# Shaping a nanobody against a helical DUF4351 surface

The starting design was a nanobody (VHH) that laid its CDR2 and CDR3 loops, along with part of its framework, against the helices of a DUF4351 domain-containing protein from Cyanophyceae.

The target sequence, possibly one domain of that protein: MGGVIDMEEAPMYQEIMKRGKLEIIFRQINRRFGVISPELESQIQELSNQQLDALVDVFLDFSQASDLVNWMANQE

The starting nanobody: QVQLVETGGGLVQAGGSLRLSCAASGNISSINVMGWFRQAPGKQRELVAAIWNSGSTLYADSVKGRFTISRDNTKGSVYLQMNSLKPEDTAVYYCAAFVFGGGRDVAEYWGRGTQVTVSS

Residues are numbered sequentially along each chain, not by an antibody scheme. Every structure here, like every gain, loss or neutral effect, was a computational estimate rather than a measurement.

The target's Ile16 sat at the center of the interface, surrounded by the binder's Phe37, Leu47, Ala50, Trp52 and Phe98. Next to it, target Met17 met Phe98, Phe100 and Val106 of CDR3. The same loop added polar links, from Arg104 to target Asp57 and from Glu108 to target Tyr13.

At each step a script mutated the reference, meaning the best design so far, and the variant was compared with it. Mutations were carried forward only when their variant became the new reference.

## CDR2 and CDR3 along the target helices

Step 1 changed threonine 57 to phenylalanine in CDR2, where the threonine had only grazed target Arg19. The variant was predicted to bind about as strongly as the reference, which stayed in place. Phe57 formed a backbone hydrogen bond to Arg19, while binder Trp110 lost its contact with target Gly2. A backbone bond needs no aromatic ring, so the larger side chain probably had little to add.

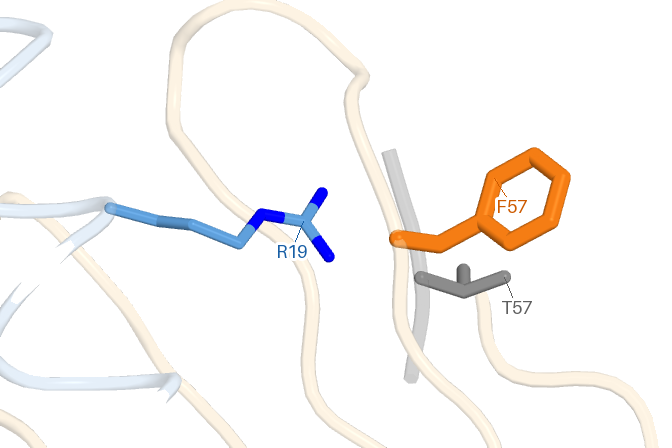
Threonine 57 to phenylalanine beside target Arg19, with the old side chain in gray, the new one in orange and the target in blue. In every panel, a dashed line is a polar contact in that particular model; only those that persist from model to model count as bonds in the text.

Step 2 combined threonine 57 to phenylalanine, phenylalanine 100 to tyrosine and glycine 103 to proline. Phe100 had rested on target Met17, Gly20, Lys21 and Ile24, whereas Thr57 and Gly103 had only brushed target Arg19 and Val56, respectively. Taken together, the mutations hurt predicted binding. The variant could not be placed reliably on the target, so no contacts explained the loss.

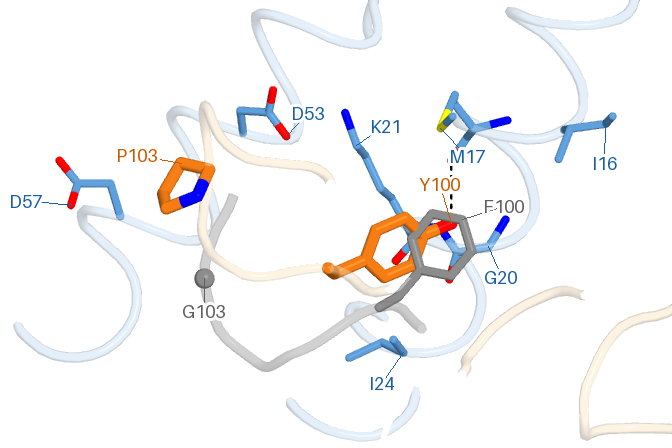
Phenylalanine 100 to tyrosine and glycine 103 to proline, with target Met17, Lys21, Ile24 and Asp57.

Step 3 changed glutamate 108 to aspartate alone. The glutamate had leaned on target Tyr13 and hydrogen-bonded to it. The substitution reduced predicted affinity for the target. No dependable structure emerged, but aspartate keeps the charge and is one methylene shorter, which suggested that reach mattered here.

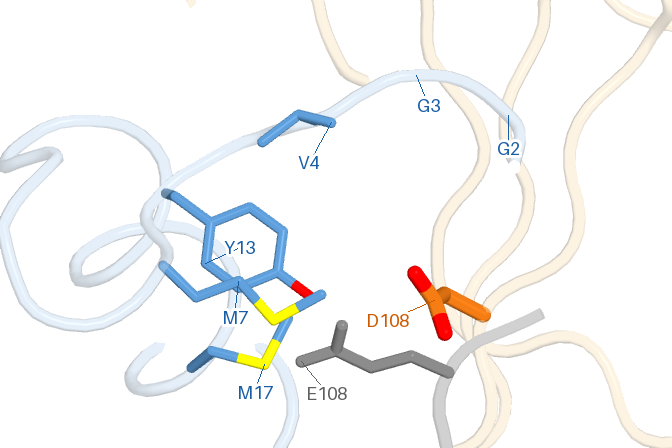
Glutamate 108 to aspartate, with target Val4, Met7, Tyr13 and Met17.

Step 4 made three mutations: asparagine 32 to aspartate in CDR1, glycine 102 to aspartate and glutamate 108 to aspartate. Asn32 had lightly touched target Ile24, Gly102 had skimmed target Val56, and Glu108 had bonded to target Tyr13. Against this target, the set was computed to be unfavorable. Its binding geometry was uncertain, and the shorter residue 108 may have been enough to cause the decline.

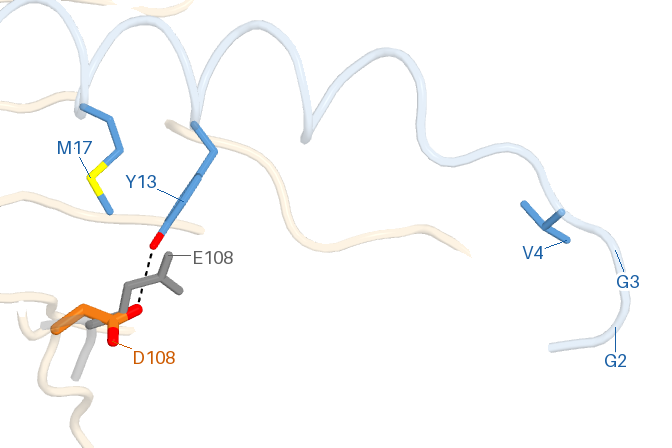
Glutamate 108 to aspartate, shown near target Val4, Tyr13 and Met17.

## Around target Ile16, Met17 and Asp57

Step 5 changed alanine 50 to arginine, tryptophan 52 to tyrosine, tyrosine 59 to leucine and arginine 104 to tyrosine. Ala50 and Trp52 had covered target Ile16, with Trp52 also reaching Arg19, and Tyr59 had just met target Met12. Arg104 had lain against target Asp53 and formed a salt bridge with Asp57. These mutations were predicted to make a far looser binder than the reference. Without a trustworthy structure the cause stayed open, though a long, charged arginine would plausibly fit badly against the nonpolar Ile16.

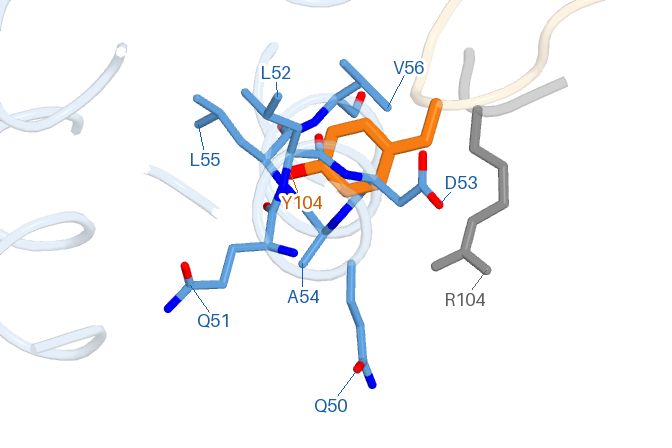
Arginine 104 to tyrosine, overlaid on the reference pose, with target Asp53, Ala54 and Val56.

Step 6 changed serine 56 to aspartate, arginine 104 to glycine, valine 106 to threonine and glutamate 108 to aspartate. Ser56 had made glancing contact with target Arg19. In CDR3, Arg104 had engaged target Asp53 and Asp57, Val106 target Met17, and Glu108 target Tyr13. The set left the modelled hold on the target looser. The new contacts were unresolved, but disturbing several CDR3 interactions at once was a reasonable explanation.

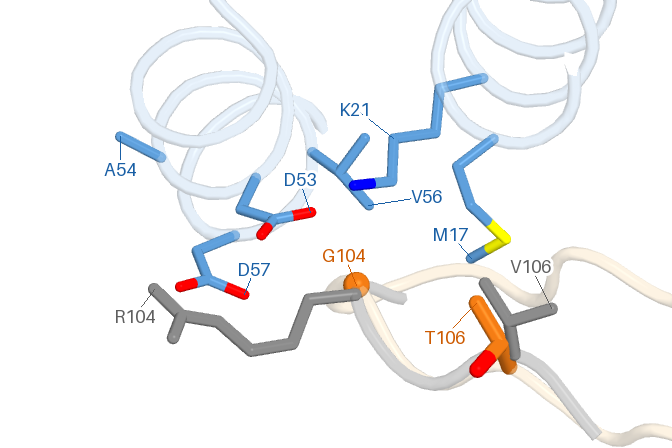
Arginine 104 to glycine and valine 106 to threonine, with target Met17, Asp53 and Asp57.

Step 7 changed only valine 106 to methionine, at the contact with target Met17. This variant was expected to bind less strongly than the reference. It had no well-defined position on the target. Since both side chains are nonpolar, the starting interface may have preferred valine's compact shape to a long, flexible one.

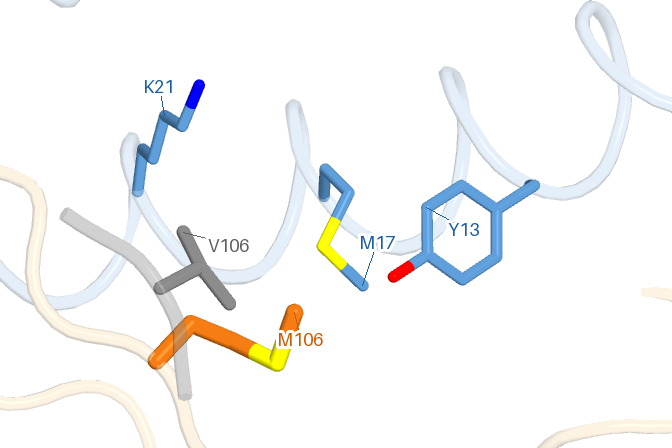
Valine 106 to methionine, with target Tyr13, Met17 and Lys21.

Step 8 changed glycine 103 to proline, arginine 104 to serine, valine 106 to threonine and glutamate 108 to aspartate. Gly103 had skimmed target Val56, while the others had supplied the contacts with target Asp53, Asp57, Met17 and Tyr13. As a group, the mutations hurt computed binding. No reliable complex was obtained, and because Asp108 had been unfavorable alone, the step said little about its companions.

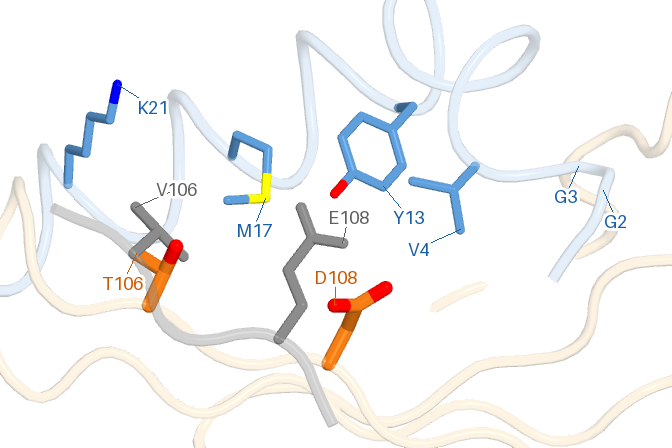
Glutamate 108 to aspartate and valine 106 to threonine, with target Tyr13, Met17 and Lys21.

## The target helix from Arg19 to Ile24

Step 9 paired asparagine 32 to threonine with phenylalanine 100 to tyrosine. Asn32 had sat at the fringe of target Ile24, and Phe100 had covered target Met17, Gly20, Lys21 and Ile24. The double substitution sharply reduced predicted affinity. The placement was too uncertain to show why, and the starting design remained the reference.

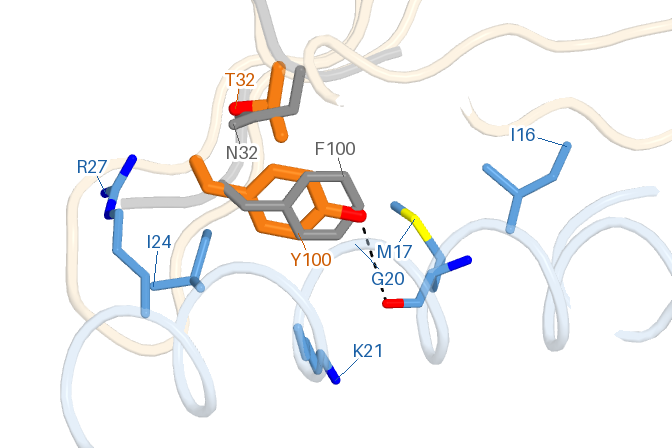
Phenylalanine 100 to tyrosine and asparagine 32 to threonine, with target Met17, Gly20, Lys21 and Ile24.

Step 10 repeated asparagine 32 to threonine and phenylalanine 100 to tyrosine near target Ile24, and added tryptophan 52 to threonine and tyrosine 59 to valine. Trp52 had lain across target Ile16 and Arg19, while Tyr59 had hardly reached target Met12. This combination was computed to be favorable, and all four mutations entered the new reference.

The binder shifted on the target. Thr52 kept the contacts with Ile16 and Arg19 and hydrogen-bonded to target Glu23, which also gained a backbone hydrogen bond from binder Ser54. Thr32 settled on target Gly20 and Ile24, Tyr100 on target Lys21 and Ile24, and binder Val33 on target Ile16 and Met17. Val59 remained peripheral. In exchange, binder Leu47 and Phe98 left Ile16, and Glu108 lost its hydrogen bond to target Tyr13.

Comparison with step 9 showed that the two CDR2 mutations together reversed a large predicted loss. Perhaps trading a bulky ring for a small hydroxyl-bearing side chain let CDR2 approach Glu23, although position 52 was never separated from position 59.

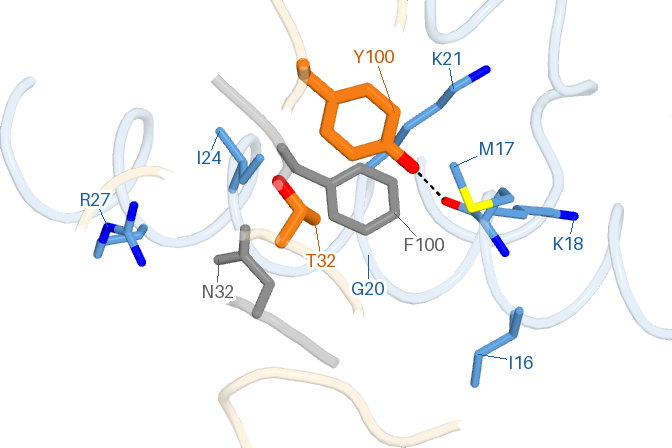
Phenylalanine 100 to tyrosine and asparagine 32 to threonine, alongside target Ile16, Gly20, Lys21 and Ile24.

Step 11 changed threonine 52 to valine, serine 54 to arginine and arginine 104 to valine. Thr52 and Ser54 had both hydrogen-bonded to target Glu23, while Arg104 by now only grazed target Asp53. The mutations were predicted to make the nanobody a much looser binder. No clear structure resulted, but removing hydroxyls suited to the Glu23 carboxylate was a likely contributor.

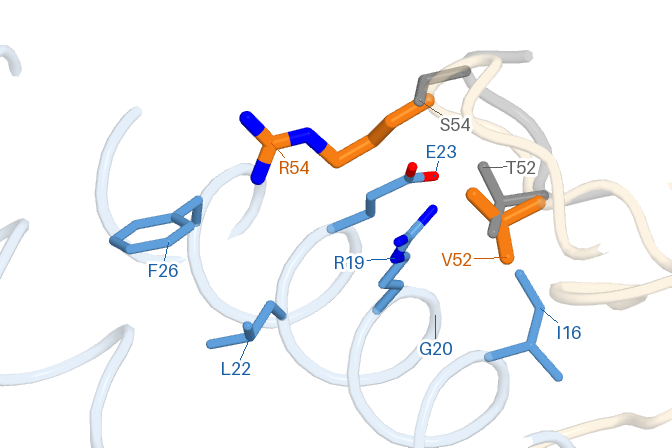
Threonine 52 to valine and serine 54 to arginine, overlaid on the reference pose, with target Ile16, Arg19 and Glu23.

## The CDR3 tip and the nonpolar center

Step 12 changed arginine 104 to lysine, at that marginal contact with target Asp53. It left the predicted hold on the target tighter, and Lys104 joined the reference. Lysine kept the positive charge and touched Asp53 just as lightly, so the contacts did not explain the gain.

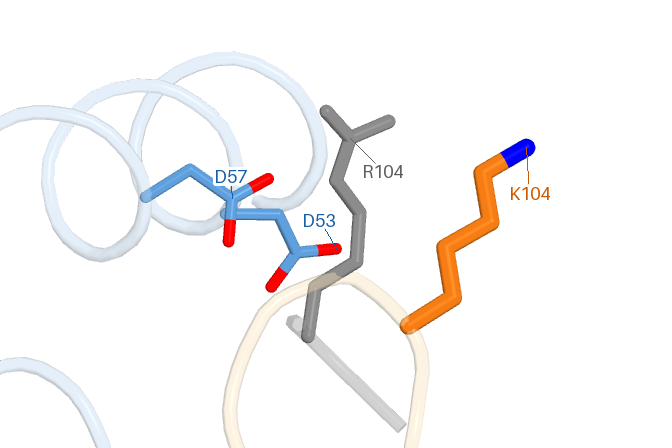
Arginine 104 to lysine, with target Asp53 and Asp57.

Step 13 changed leucine 58 to valine and glycine 103 to proline. Leu58 had contacted target Met12, Glu15 and Ile16, and Gly103 had made a backbone hydrogen bond to target Asp57. The variant was predicted to bind more strongly and became the reference.

Val58 retained Met12 and Ile16, while Pro103 traded the hydrogen bond for packing against target Asp53, Val56 and Asp57. Binder Phe37 gained target Tyr13, but Thr32, Tyr100 and Val106 lost target Gly20, Ile24 and Met17, respectively. Proline may have stiffened the loop in a shape suited to the shifted pose. It was never tested alone, however, and had appeared in two poorer variants before the shift.

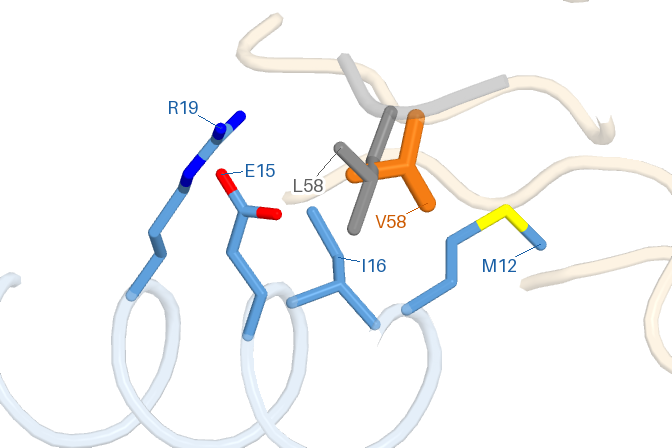
Leucine 58 to valine, with target Met12, Glu15, Ile16 and Arg19.

Step 14 changed valine 33 to leucine, alanine 50 to asparagine, serine 56 to aspartate and phenylalanine 98 to valine. Between them, Val33, Ala50 and Phe98 had covered target Tyr13, Ile16 and Met17, while Ser56 had hydrogen-bonded to target Arg19. Together the mutations badly hurt predicted binding. The new contacts could not be established, but altering both size and polarity in the center probably spoiled its fit.

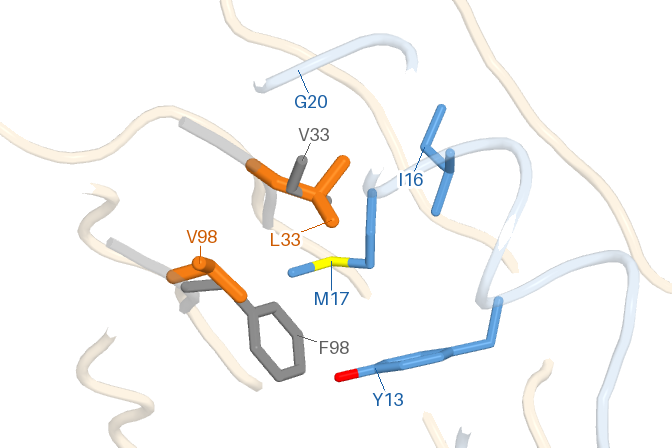
Phenylalanine 98 to valine and valine 33 to leucine, overlaid on the reference pose, with target Tyr13, Ile16 and Met17.

## Between target Lys21 and Asp53

Step 15 changed asparagine 53 to isoleucine, serine 56 to leucine, valine 59 to leucine and tyrosine 100 to lysine. Binder Asn53 and Val59 had only brushed target Glu23 and Met12, and Ser56 had bonded to target Arg19. Tyr100 had rested on target Lys21 and Val56 and hydrogen-bonded to target Asp53. The substitutions greatly reduced computed affinity. No dependable placement was found, though losing the hydroxyls of Ser56 and Tyr100 may have contributed.

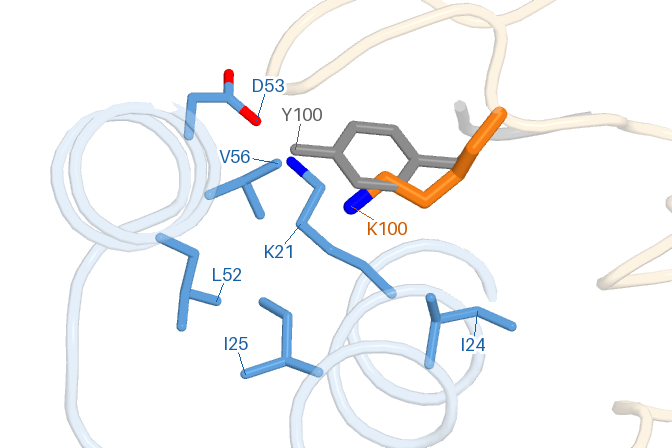
Tyrosine 100 to lysine, overlaid on the reference pose, with target Lys21, Ile24, Asp53 and Val56.

Step 16 changed alanine 50 to proline, valine 59 to isoleucine, tyrosine 100 to phenylalanine and glycine 102 to lysine. Ala50 had sat on target Ile16, Tyr100 had bonded to target Asp53, and Val59 and Gly102 had skimmed target Met12 and Val56. For this set, the prediction was strongly unfavorable.

Pro50 touched Met12 and Ile16, Ile59 stayed marginal, and Lys102 found no lasting partner. Phe100 lay on target Gly20, Lys21 and Ile24, with no hydroxyl to offer Asp53. Binder Pro103 lost Asp53 and Val56, Val58 lost Ile16, and Glu108 came near the similarly charged target Glu8. A weaker attachment of CDR3 to the Asp53 helix plausibly accounted for part of the loss.

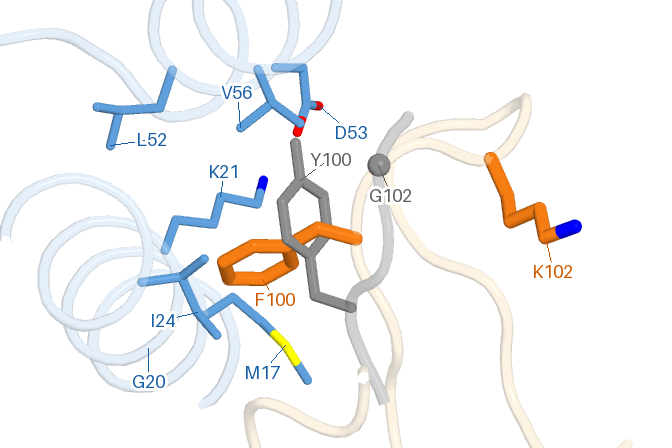
Tyrosine 100 to phenylalanine and glycine 102 to lysine, with target Lys21, Ile24, Asp53 and Val56.

Step 17 changed threonine 32 to tyrosine, tyrosine 100 to arginine and glycine 102 to glutamine. Thr32 had contacted target Ile24, Tyr100 had engaged target Lys21, Asp53 and Val56, and Gly102 had just reached Val56. The mutations were predicted to make a tighter binder, and all three were kept.

Tyr32 spread over target Met17, Gly20, Lys21 and Ile24, the patch originally covered by Phe100. Arg100 lay against target Ile24 and Val56, formed salt bridges with Asp53 and Asp57, and hydrogen-bonded to the Asp53 backbone. Gln102 bonded to target Gln28 and the Val56 backbone while touching Val56 and Leu60. Elsewhere, binder Gln44 met target Val4, and Lys104 gained a backbone hydrogen bond to Asp57.

As in step 16, Pro103 lost Asp53 and Val56 and Glu108 approached target Glu8, but here the new contacts apparently outweighed those costs. No single mutation could be credited.

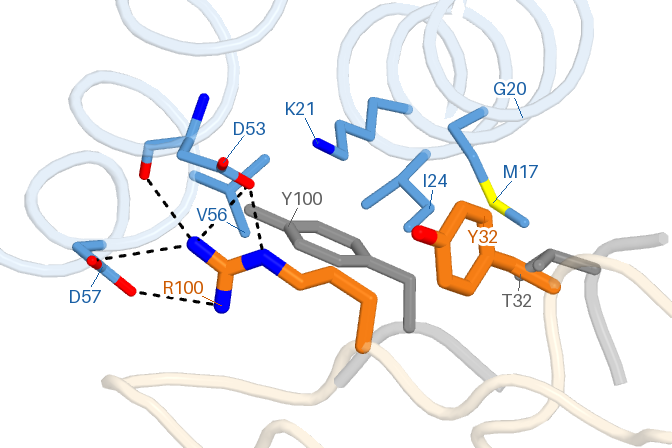
Tyrosine 100 to arginine and threonine 32 to tyrosine, with target Met17, Ile24, Asp53 and Asp57.

## The interface as a whole

The step 17 variant was the best design, with far better predicted binding than the start. It carried Tyr32, Thr52, Val58, Val59, Arg100, Gln102, Pro103 and Lys104, accumulated in steps 10, 12, 13 and 17.

The final nanobody: QVQLVETGGGLVQAGGSLRLSCAASGNISSIYVMGWFRQAPGKQRELVAAITNSGSTVVADSVKGRFTISRDNTKGSVYLQMNSLKPEDTAVYYCAAFVRGQPKDVAEYWGRGTQVTVSS

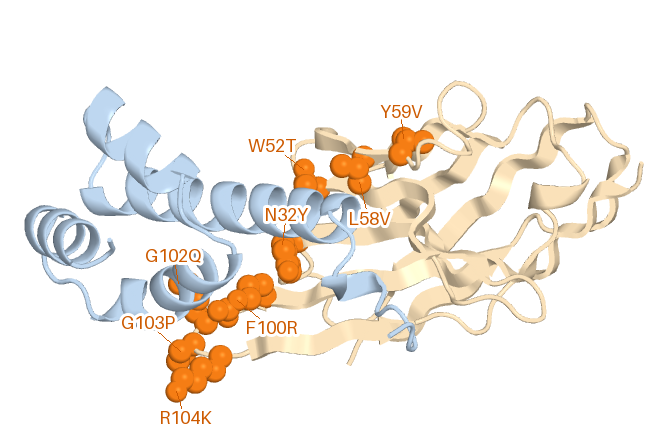
The final complex, with the target in pale blue, the binder in pale orange and the side chains that differ from the start as orange spheres.

The predictions favored a nonpolar cover for target Met7, Met12, Tyr13, Ile16 and Met17, supplied by binder Val33, Phe37, Leu47, Ala50, Val58, Ala60, Phe98 and Trp110. An aromatic ring at binder position 32 extended that cover to target Gly20 and Ile24. In CDR2, they favored small hydroxyl-bearing residues, with positions 52 and 54 facing target Glu23 and position 56 facing target Arg19. In CDR3, the preferred combination placed arginine at 100 against target Asp53 and Asp57 and glutamine at 102 toward target Gln28, followed by proline and lysine.

The predictions disfavored sets that replaced the binder's small Ala50, shrank Phe98 or removed the CDR2 hydroxyls. In the starting pose, aspartate at 108 and methionine at 106 were each unfavorable alone. Most other preferences came from grouped mutations, and some depended on context, as tyrosine 100 and proline 103 each appeared in both gains and losses. What the predictions favored overall was a closely fitted nonpolar center, flanked by hydrogen-bond donors and positive charge directed at the target's Glu23, Asp53 and Asp57.